The target is a transposase IS200-like domain-containing protein from Bacteroidota.

Target sequence: MPNTFSKIYIHHVSAVKYRQALILPSFEEELYKYIVGIIKNLGQTPLQVNGMPDHIHIAARLRPDMAPATFVQKVKANSSKWINDQGFLPQRFNWQTGGGTFSVSRTHVDALRHYIKNQKAHHAKKSFRKEYLDILKRHEIEPDPTYLPDFFED

Starting minibinder sequence: SDDNALLEDFGYQEMLFLELSDRGFVVVEAEFSFEYHDDGSATVRLRFVTSDGRTFRFFFYIPPEQ

Modelled complex:
């Protein structure tokens, strides 16, 4: 048996291809419940699933023998197939290739779950891009020498 | 508070990933570290590796809560 003290907590963010706002209110809660089911069927622990019309957040606890990249690939493949099979949309749904998958300290898990759970309220209170730009003005950025994002306008 | 700083940290993770995605990069690895300082401030470091082999690093200092 794997060592039960070696737990991996992740935060995963995936965007809808082309950042299309295709996760409609009419089916988003069904989608989140379905993703929770996919995670459980993979033998992993869902902690929180939520999102916006154009992207989704997943917090999960993974067994040590589940590679995070494999987990993400399976969740994305099964959820996109399910969306398309249900006929929720007049067009084909695709996730963008790749995604942001971060390891999370166990002591930060409760704060992460809160952040994900309150996505709509968080974005409604403050322009997320404006908040980001305000942070850039207050903080130093240490970009890779070959690239610095240029996104001060929106 | 420490909870507010963590919420800002998760916001950086989301926003920076989405910005790289919008610019056509495919993120394949992501890492962040978060360090509290004795004065209640915090440092956040994020690192993204993209499928074309580039690395993007971001560093943010979060001042102490008033």
């Amino acid at each position: 048996m794997p060592n039960t003290f070696s737990k991996i907590y992740i935060h995963h963010v995936s965007a809808v291809k082309y950042r299309q706002a295709l996760i409609l209110p009419s089916f988003e809660e069904e989608l989140y419940k379905y993703i929770v089911g996919i995670i459980k069927n993979l033998g992993q622990t869902p902690l929180q699933v939520n999102g916006m019309p154009d992207h989704i957040h997943i917090a999960a606890r993974l067994r040590p023998d589940m590679a995070p990249a494999t987990f993400v690939q399976k969740v994305k493949a099964n959820s996109s197939k399910w969306i398309n099979d249900q006929g929720f949309l007049p067009q084909r749904f695709n996730w963008q290739t790749g995604g942001g998958t971060f390891s999370v300290s166990r002591t930060h898990v409760d704060a992460l779950r809160h952040y994900i759970k309150n996505q709509k309220a968080h974005h409604a209170k403050k322009s997320f891009r404006k908040e980001y730009l305000d942070i850039l003005k207050r903080h130093e950025i240490e970009p890779d020498p070959t690239y610095l994002p240029d996104f001060f306008e929106d | 508070s420490d909870d507010n700083a963590l919420l800002e940290d998760f916001g950086y993770q989301e926003m920076l990933f989405l910005e790289l995605s919008d610019r056509g990069f495919v993120v394949v690895e992501a890492e962040f570290s978060f360090e509290y300082h004795d004065d209640g401030s915090a440092t956040v470091r994020l690192r993204f590796v993209t499928s074309d082999g580039r690395t993007f690093r971001f560093f943010f200092y979060i001042p102490p809560e008033q």

Nothing here rests on measurement; every structure and every effect on binding is predicted.

We begin with F59R, on the binder's third strand, where Phe59 rests against the target's Glu140. What does this replacement mean for binding? The prediction is that it holds, so the starting design remains the parent, the design we build on and compare against. Arg59 finds no lasting partner, which suggests that the ring's contact is worth little.

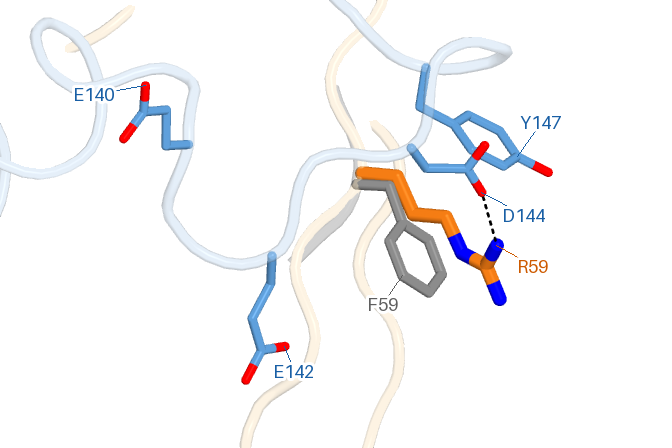
F59R is shown near target Glu140, Glu142, Asp144 and Tyr147, with the old side chain in gray, the new one in orange and target residues in blue. These views use one predicted model apiece and draw its polar contacts as dashes; the text follows the consensus of the predictions, so the two can differ.

Next is S21V, on the binder's helix, where Ser21 hydrogen-bonds to target Gln96. With valine present, predicted binding is enhanced, and this variant becomes the parent. Val21 gives up the hydrogen bond and lies against target Arg19 and Gln96, while binder Met15 loses touch with target Arg129. Covering the carbon-rich stems of those polar side chains probably pays better than the serine's bond.

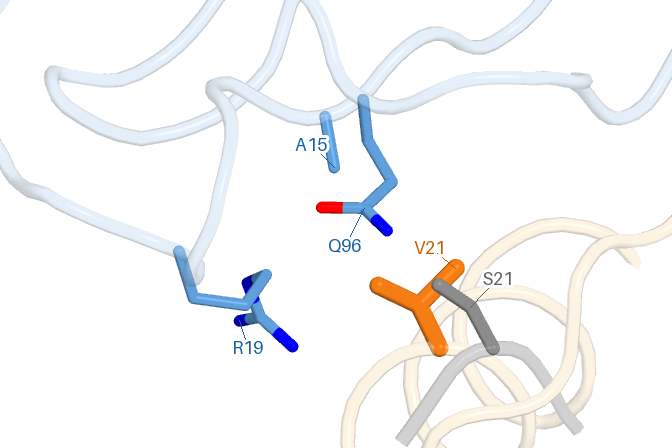
S21V is shown with target Ala15, Arg19 and Gln96.

On the binder's first strand, F32G removes a ring that leans on target Phe102. Placed in the parent, it shifts predicted binding strongly for the better, and we carry it forward. Gly32 only grazes Phe102, and binder Phe34 picks up contact with target His108. Perhaps the bulky ring crowds this patch, and its neighbours settle more comfortably without it.

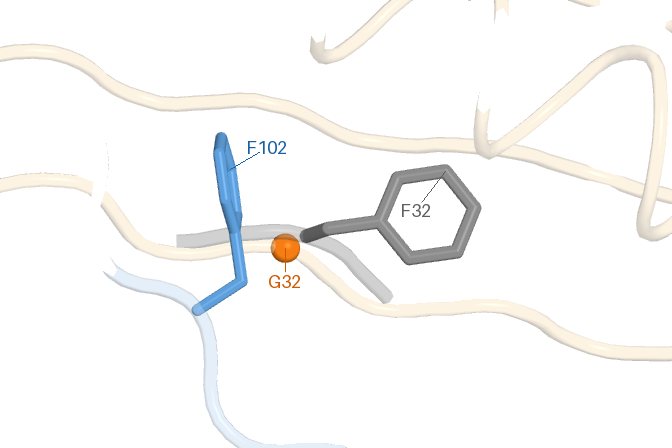
F32G is shown beside target Phe102.

Back on the helix, L16A shortens a leucine that touches target Leu136. The direction of predicted binding is downward, so we keep the parent. Ala16 holds no contact, and the losses spread: binder Gln13 drops its hydrogen bond to target His11, while binder Phe17 and Leu20 part from target Ser14 and Phe151, respectively. Some nonpolar bulk here may help seat the helix.

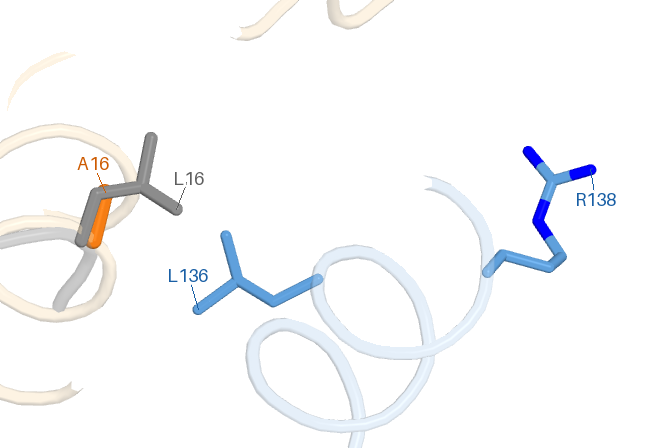
L16A is shown with target Leu136 and Arg138.

Now consider E14V. The binder's Glu14 reaches from the helix to hydrogen-bond with target His55, His57, Tyr115, Gln119 and His123. The consequence is that predicted binding worsens greatly, and the parent stays. Val14 touches His57 and Tyr115, but those hydrogen bonds are gone and the binder shifts. New contacts, including a salt bridge from binder Glu8 to target Arg138, do not compensate. A short, branched, nonpolar side chain seems ill suited to this polar pocket.

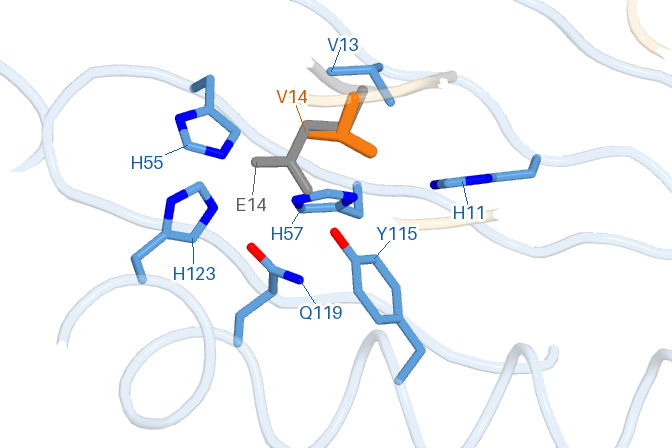
E14V is shown among target His55, His57, Tyr115, Gln119 and His123.

Near the start of the helix, L6T replaces a leucine that sits against target His108 and Ala111. In its presence, modelled binding appears sharply diminished, so Leu6 stays. Thr6 keeps only Ala111, the binder moves, and its distant contacts with target Ser14 and Phe151 fall away. Threonine, shorter and more polar, probably anchors this end of the helix less well.

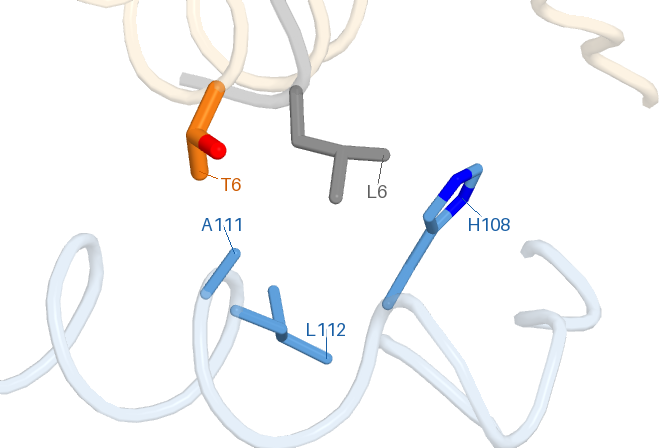
L6T is shown with target His108, Ala111 and Leu112.

We return to F59R, now in a parent whose Phe59 has no persistent contact with the target. The replacement leaves predicted binding about where it was, and is not kept. Arg59 does form a salt bridge with target Glu142, but such a pairing may barely repay the cost of taking both charges away from water.

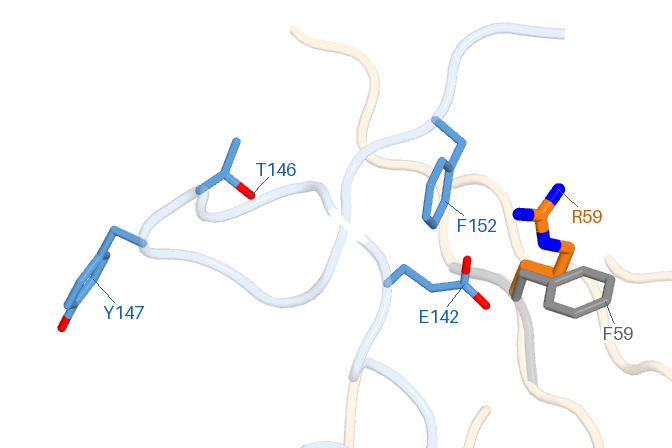
F59R is shown with target Glu142, Thr146, Tyr147 and Phe152.

On the same strand, T55I changes a threonine that just brushes target Asp150 and Glu153. In sum, predicted binding shows no clear movement, and the parent stands. Ile55 skims target Tyr147 instead. Binder Phe60 gains contact with target His139, while binder Leu7 and Phe56 lose target His114 and Phe151, respectively. These look like peripheral exchanges that roughly cancel.

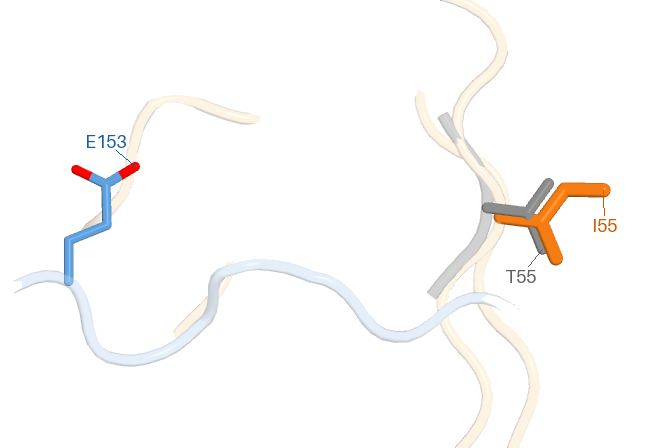
T55I is shown near target Glu153.

F17N takes us to the middle of the helix, where the binder's Phe17 lies across target Val13, Ser14, Gly99 and Gly100. Here predicted binding worsens drastically, and we keep the phenylalanine. The variant cannot be placed reliably on the target, so we have no new contacts to read. Glycines leave backbone exposed for a flat ring to cover, and a small polar amide is presumably a poor substitute.

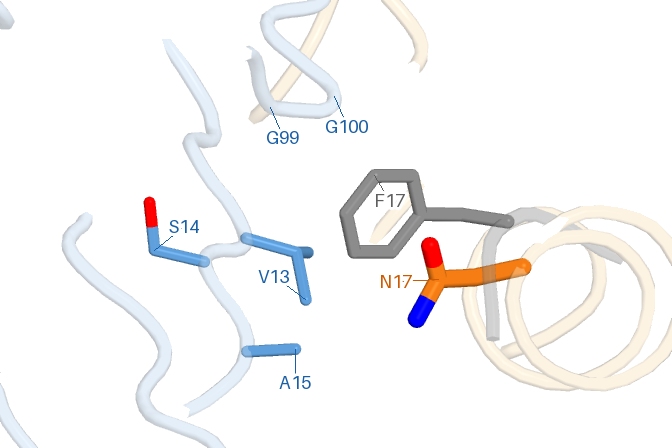
F17N is laid onto the parent's pose, with target Val13, Ser14, Ala15, Gly99 and Gly100.

Next door is L18Q. The binder's Leu18 nestles against target Arg19 and His55 and makes a backbone hydrogen bond to that arginine. With glutamine present, predicted binding is greatly diminished, and the parent is unchanged. Again no trustworthy arrangement emerges. Since the two side chains are of similar size, the loss of nonpolar character is the likely cause.

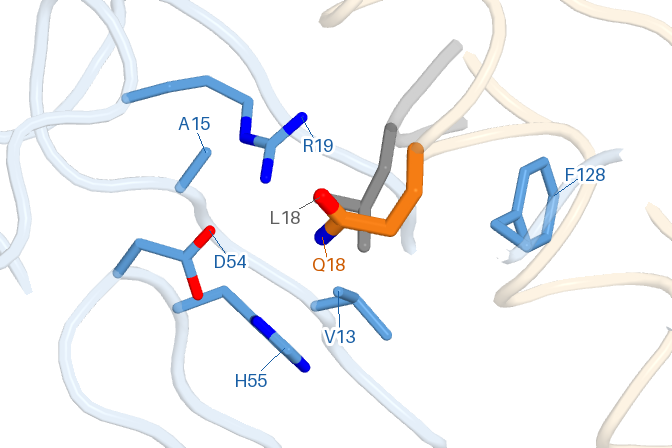
L18Q is shown with target Val13, Arg19, His55 and Phe128.

L6Q revisits the binder leucine that meets target His108 and Ala111. Put into the parent, it shifts predicted binding far in the unfavorable direction, and we set it aside. Gln6 hardly reaches either partner, and the binder repositions, bringing its Leu7 onto target Ala111 and its Tyr12 into a hydrogen bond with target Glu131. Taken with the threonine variant, this suggests that the site needs hydrophobic packing, which length alone does not supply.

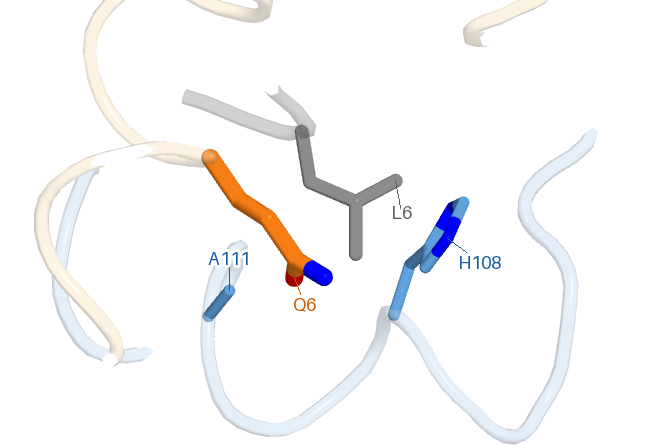
L6Q is shown with target His108 and Ala111.

Further along the helix, L20W enlarges a leucine that contacts target Phe151. The direction for computed binding is steeply downward, so Leu20 remains. The variant has no dependable placement on the target. Tryptophan may be too large for the space, though we have no contacts to confirm that.

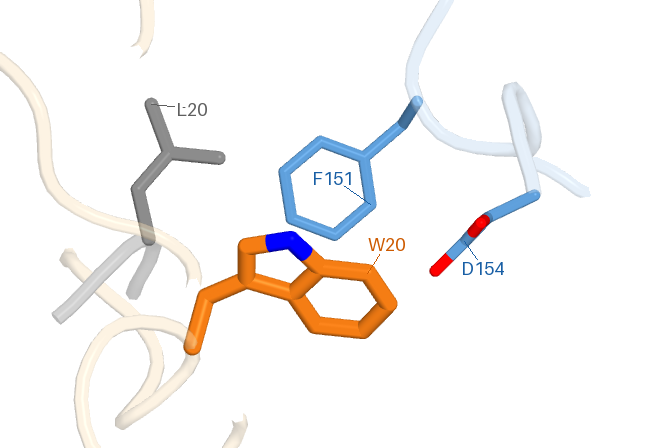
L20W is laid onto the parent's pose, beside target Phe151 and Asp154.

Now we take three replacements together: D3E and D9Y on the helix, and F59R on the third strand. None of the old residues has a stable target contact. Predicted binding improves, and all three pass into the new parent. Glu3 lightly brushes target His114, while Tyr9 and Arg59 hold on to nothing on the target. Elsewhere, binder Leu46 gains target Phe102 and binder Phe56 loses target Phe151. These contacts do not clearly explain the gain, and we cannot credit any one replacement, though F59R alone made little difference in earlier parents.

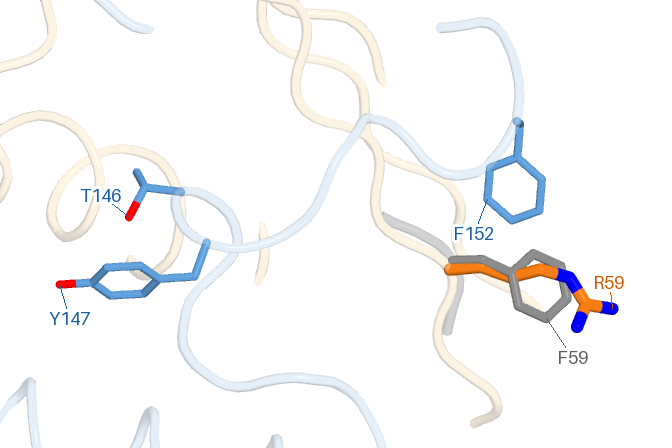
F59R is shown with target Thr146, Tyr147 and Phe152.

E14K reverses the charge of the binder glutamate that hydrogen-bonds to target His55, His57, Tyr115, Gln119 and His123. In the presence of lysine, predicted binding appears essentially unaffected, and the parent keeps Glu14. Lys14 makes none of those bonds but lies along target Val13, His55 and His57. Recall the valine variant: together they suggest that a long side chain with a polar tip matters more here than the sign of its charge.

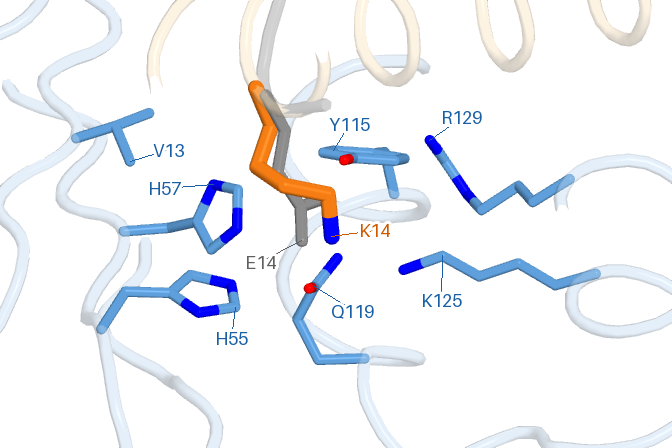
E14K is shown among target Val13, His55, His57, Tyr115 and Gln119.

The next variant combines Y12L and L16V on the helix with T55V on the third strand. In this parent, Tyr12 touches target Ile135, while Leu16 and Thr55 have no regular partner. The trio leaves computed binding roughly where it was, and is not carried forward. Leu12 meets target Tyr132, Val16 meets target Leu136, Val55 stays free, and binder Leu46 loses target Phe102. Valine may retain bulk that alanine lacks at position 16, although it is not tested alone.

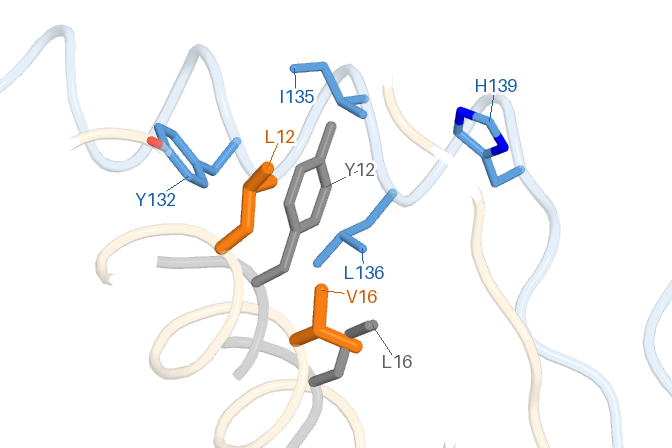
Y12L and L16V are shown with target Tyr132, Ile135, Leu136 and His139.

G11R, Y12L and R23N all fall on the binder's helix. Gly11 grazes target Tyr115, Tyr12 rests on target Ile135, and Arg23 has no settled contact. The net direction for predicted binding is flat, so the parent stays. Arg11 now lies against Tyr115, neither Leu12 nor Asn23 engages the target, and binder Phe60 gains target Tyr132. Either these positions are tolerant, or gains and losses offset one another.

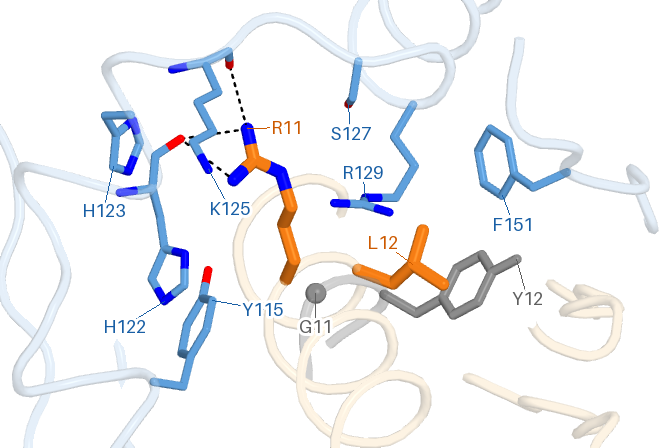
G11R and Y12L are shown with target residues including Tyr115, His122, His123 and Arg129.

Then we have L18F and D22E on the helix, with E31P on the first strand. The binder's Leu18 contacts target Arg19 and His55, its Asp22 both presses against and salt-bridges to Arg19, and its Glu31 skims target Phe102. Predicted binding worsens severely, and none of the three is kept. Phe18 adds target Val13 but loses the backbone hydrogen bond to Arg19, Glu22 retains only the salt bridge, and Pro31 makes no lasting contact. The binder shifts, loosening its Glu14 from target His55 and His57 and its Tyr12 from target Ile135. The ring might displace the helix, or proline might disrupt the strand; we cannot separate the effects.

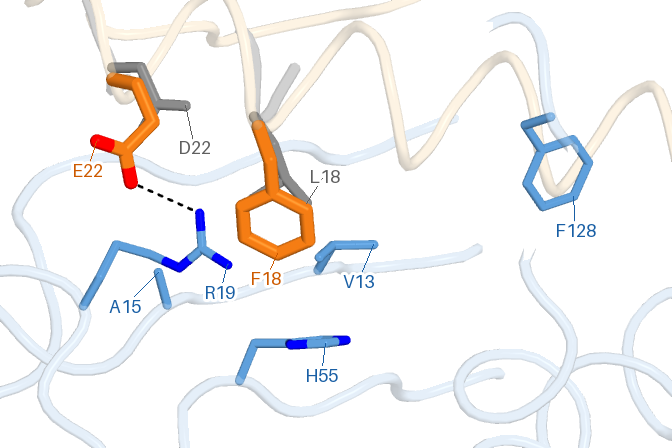
L18F and D22E are shown with target Val13, Ala15, Arg19, His55 and Phe128.

On the third strand, Y61I replaces a tyrosine that makes a backbone hydrogen bond to target His139. With isoleucine there, modelled binding appears much the same, and Tyr61 stays. Ile61 has no consistent target contact, so that bond at the edge of the interface probably contributes little.

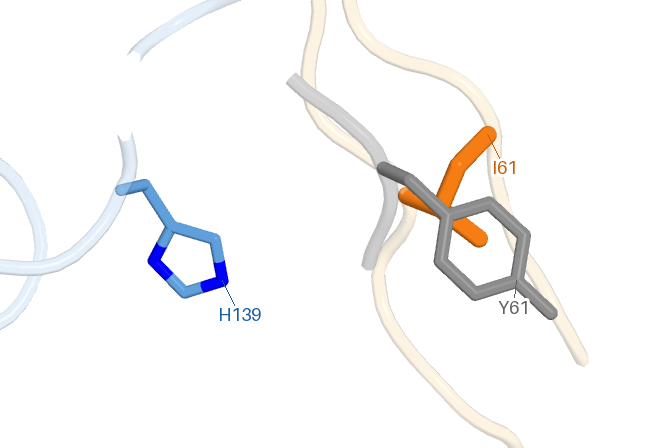
Y61I is shown beside target His139.

That leaves the parent carrying D3E, D9Y, S21V, F32G and F59R as the best design overall. It is predicted to bind far better than the starting design, and its interface is modelled with confidence.

Final sequence: SDENALLEYFGYQEMLFLELVDRGFVVVEAEGSFEYHDDGSATVRLRFVTSDGRTFRFRFYIPPEQ

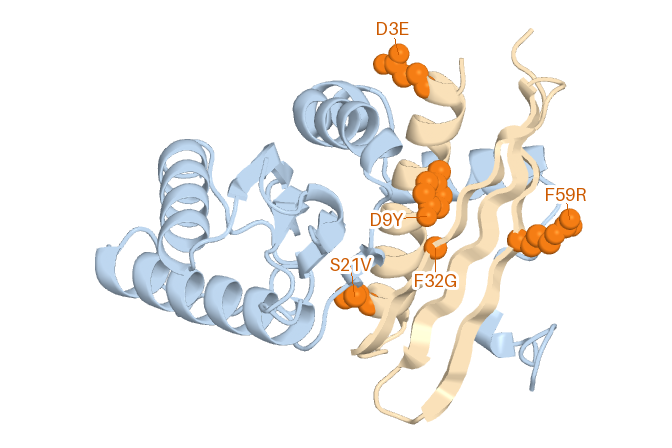
The whole final complex is shown with the target in pale blue, the binder in pale orange and the side chains that differ from the start as orange spheres.

So what does this target want from a binder? The predictions favor a helix with well-fitted hydrophobic anchors: Leu6 against target His108 and Ala111, Phe17 across target Val13, Gly99 and Gly100, and Leu18 against target Arg19 and His55. They favor a small nonpolar residue at binder position 21, beside target Arg19 and Gln96, and moderate nonpolar bulk at positions 16 and 20. At position 14 they favor a long side chain reaching toward the target's histidines, with glutamate and lysine doing about equally well. Binder Glu19 and Asp22 add salt bridges to target Arg129 and Arg19, though neither is tested alone.

On the binder's strands, the predictions favor glycine over a ring at position 32, with Ala30, Leu46 and Phe48 covering target Phe102, while positions 55, 59 and 61 tolerate the replacements tried. What they advise against is a polar residue at binder position 6, 17 or 18, a short side chain such as valine at 14 or alanine at 16, tryptophan at 20, and the combination of L18F, D22E and E31P.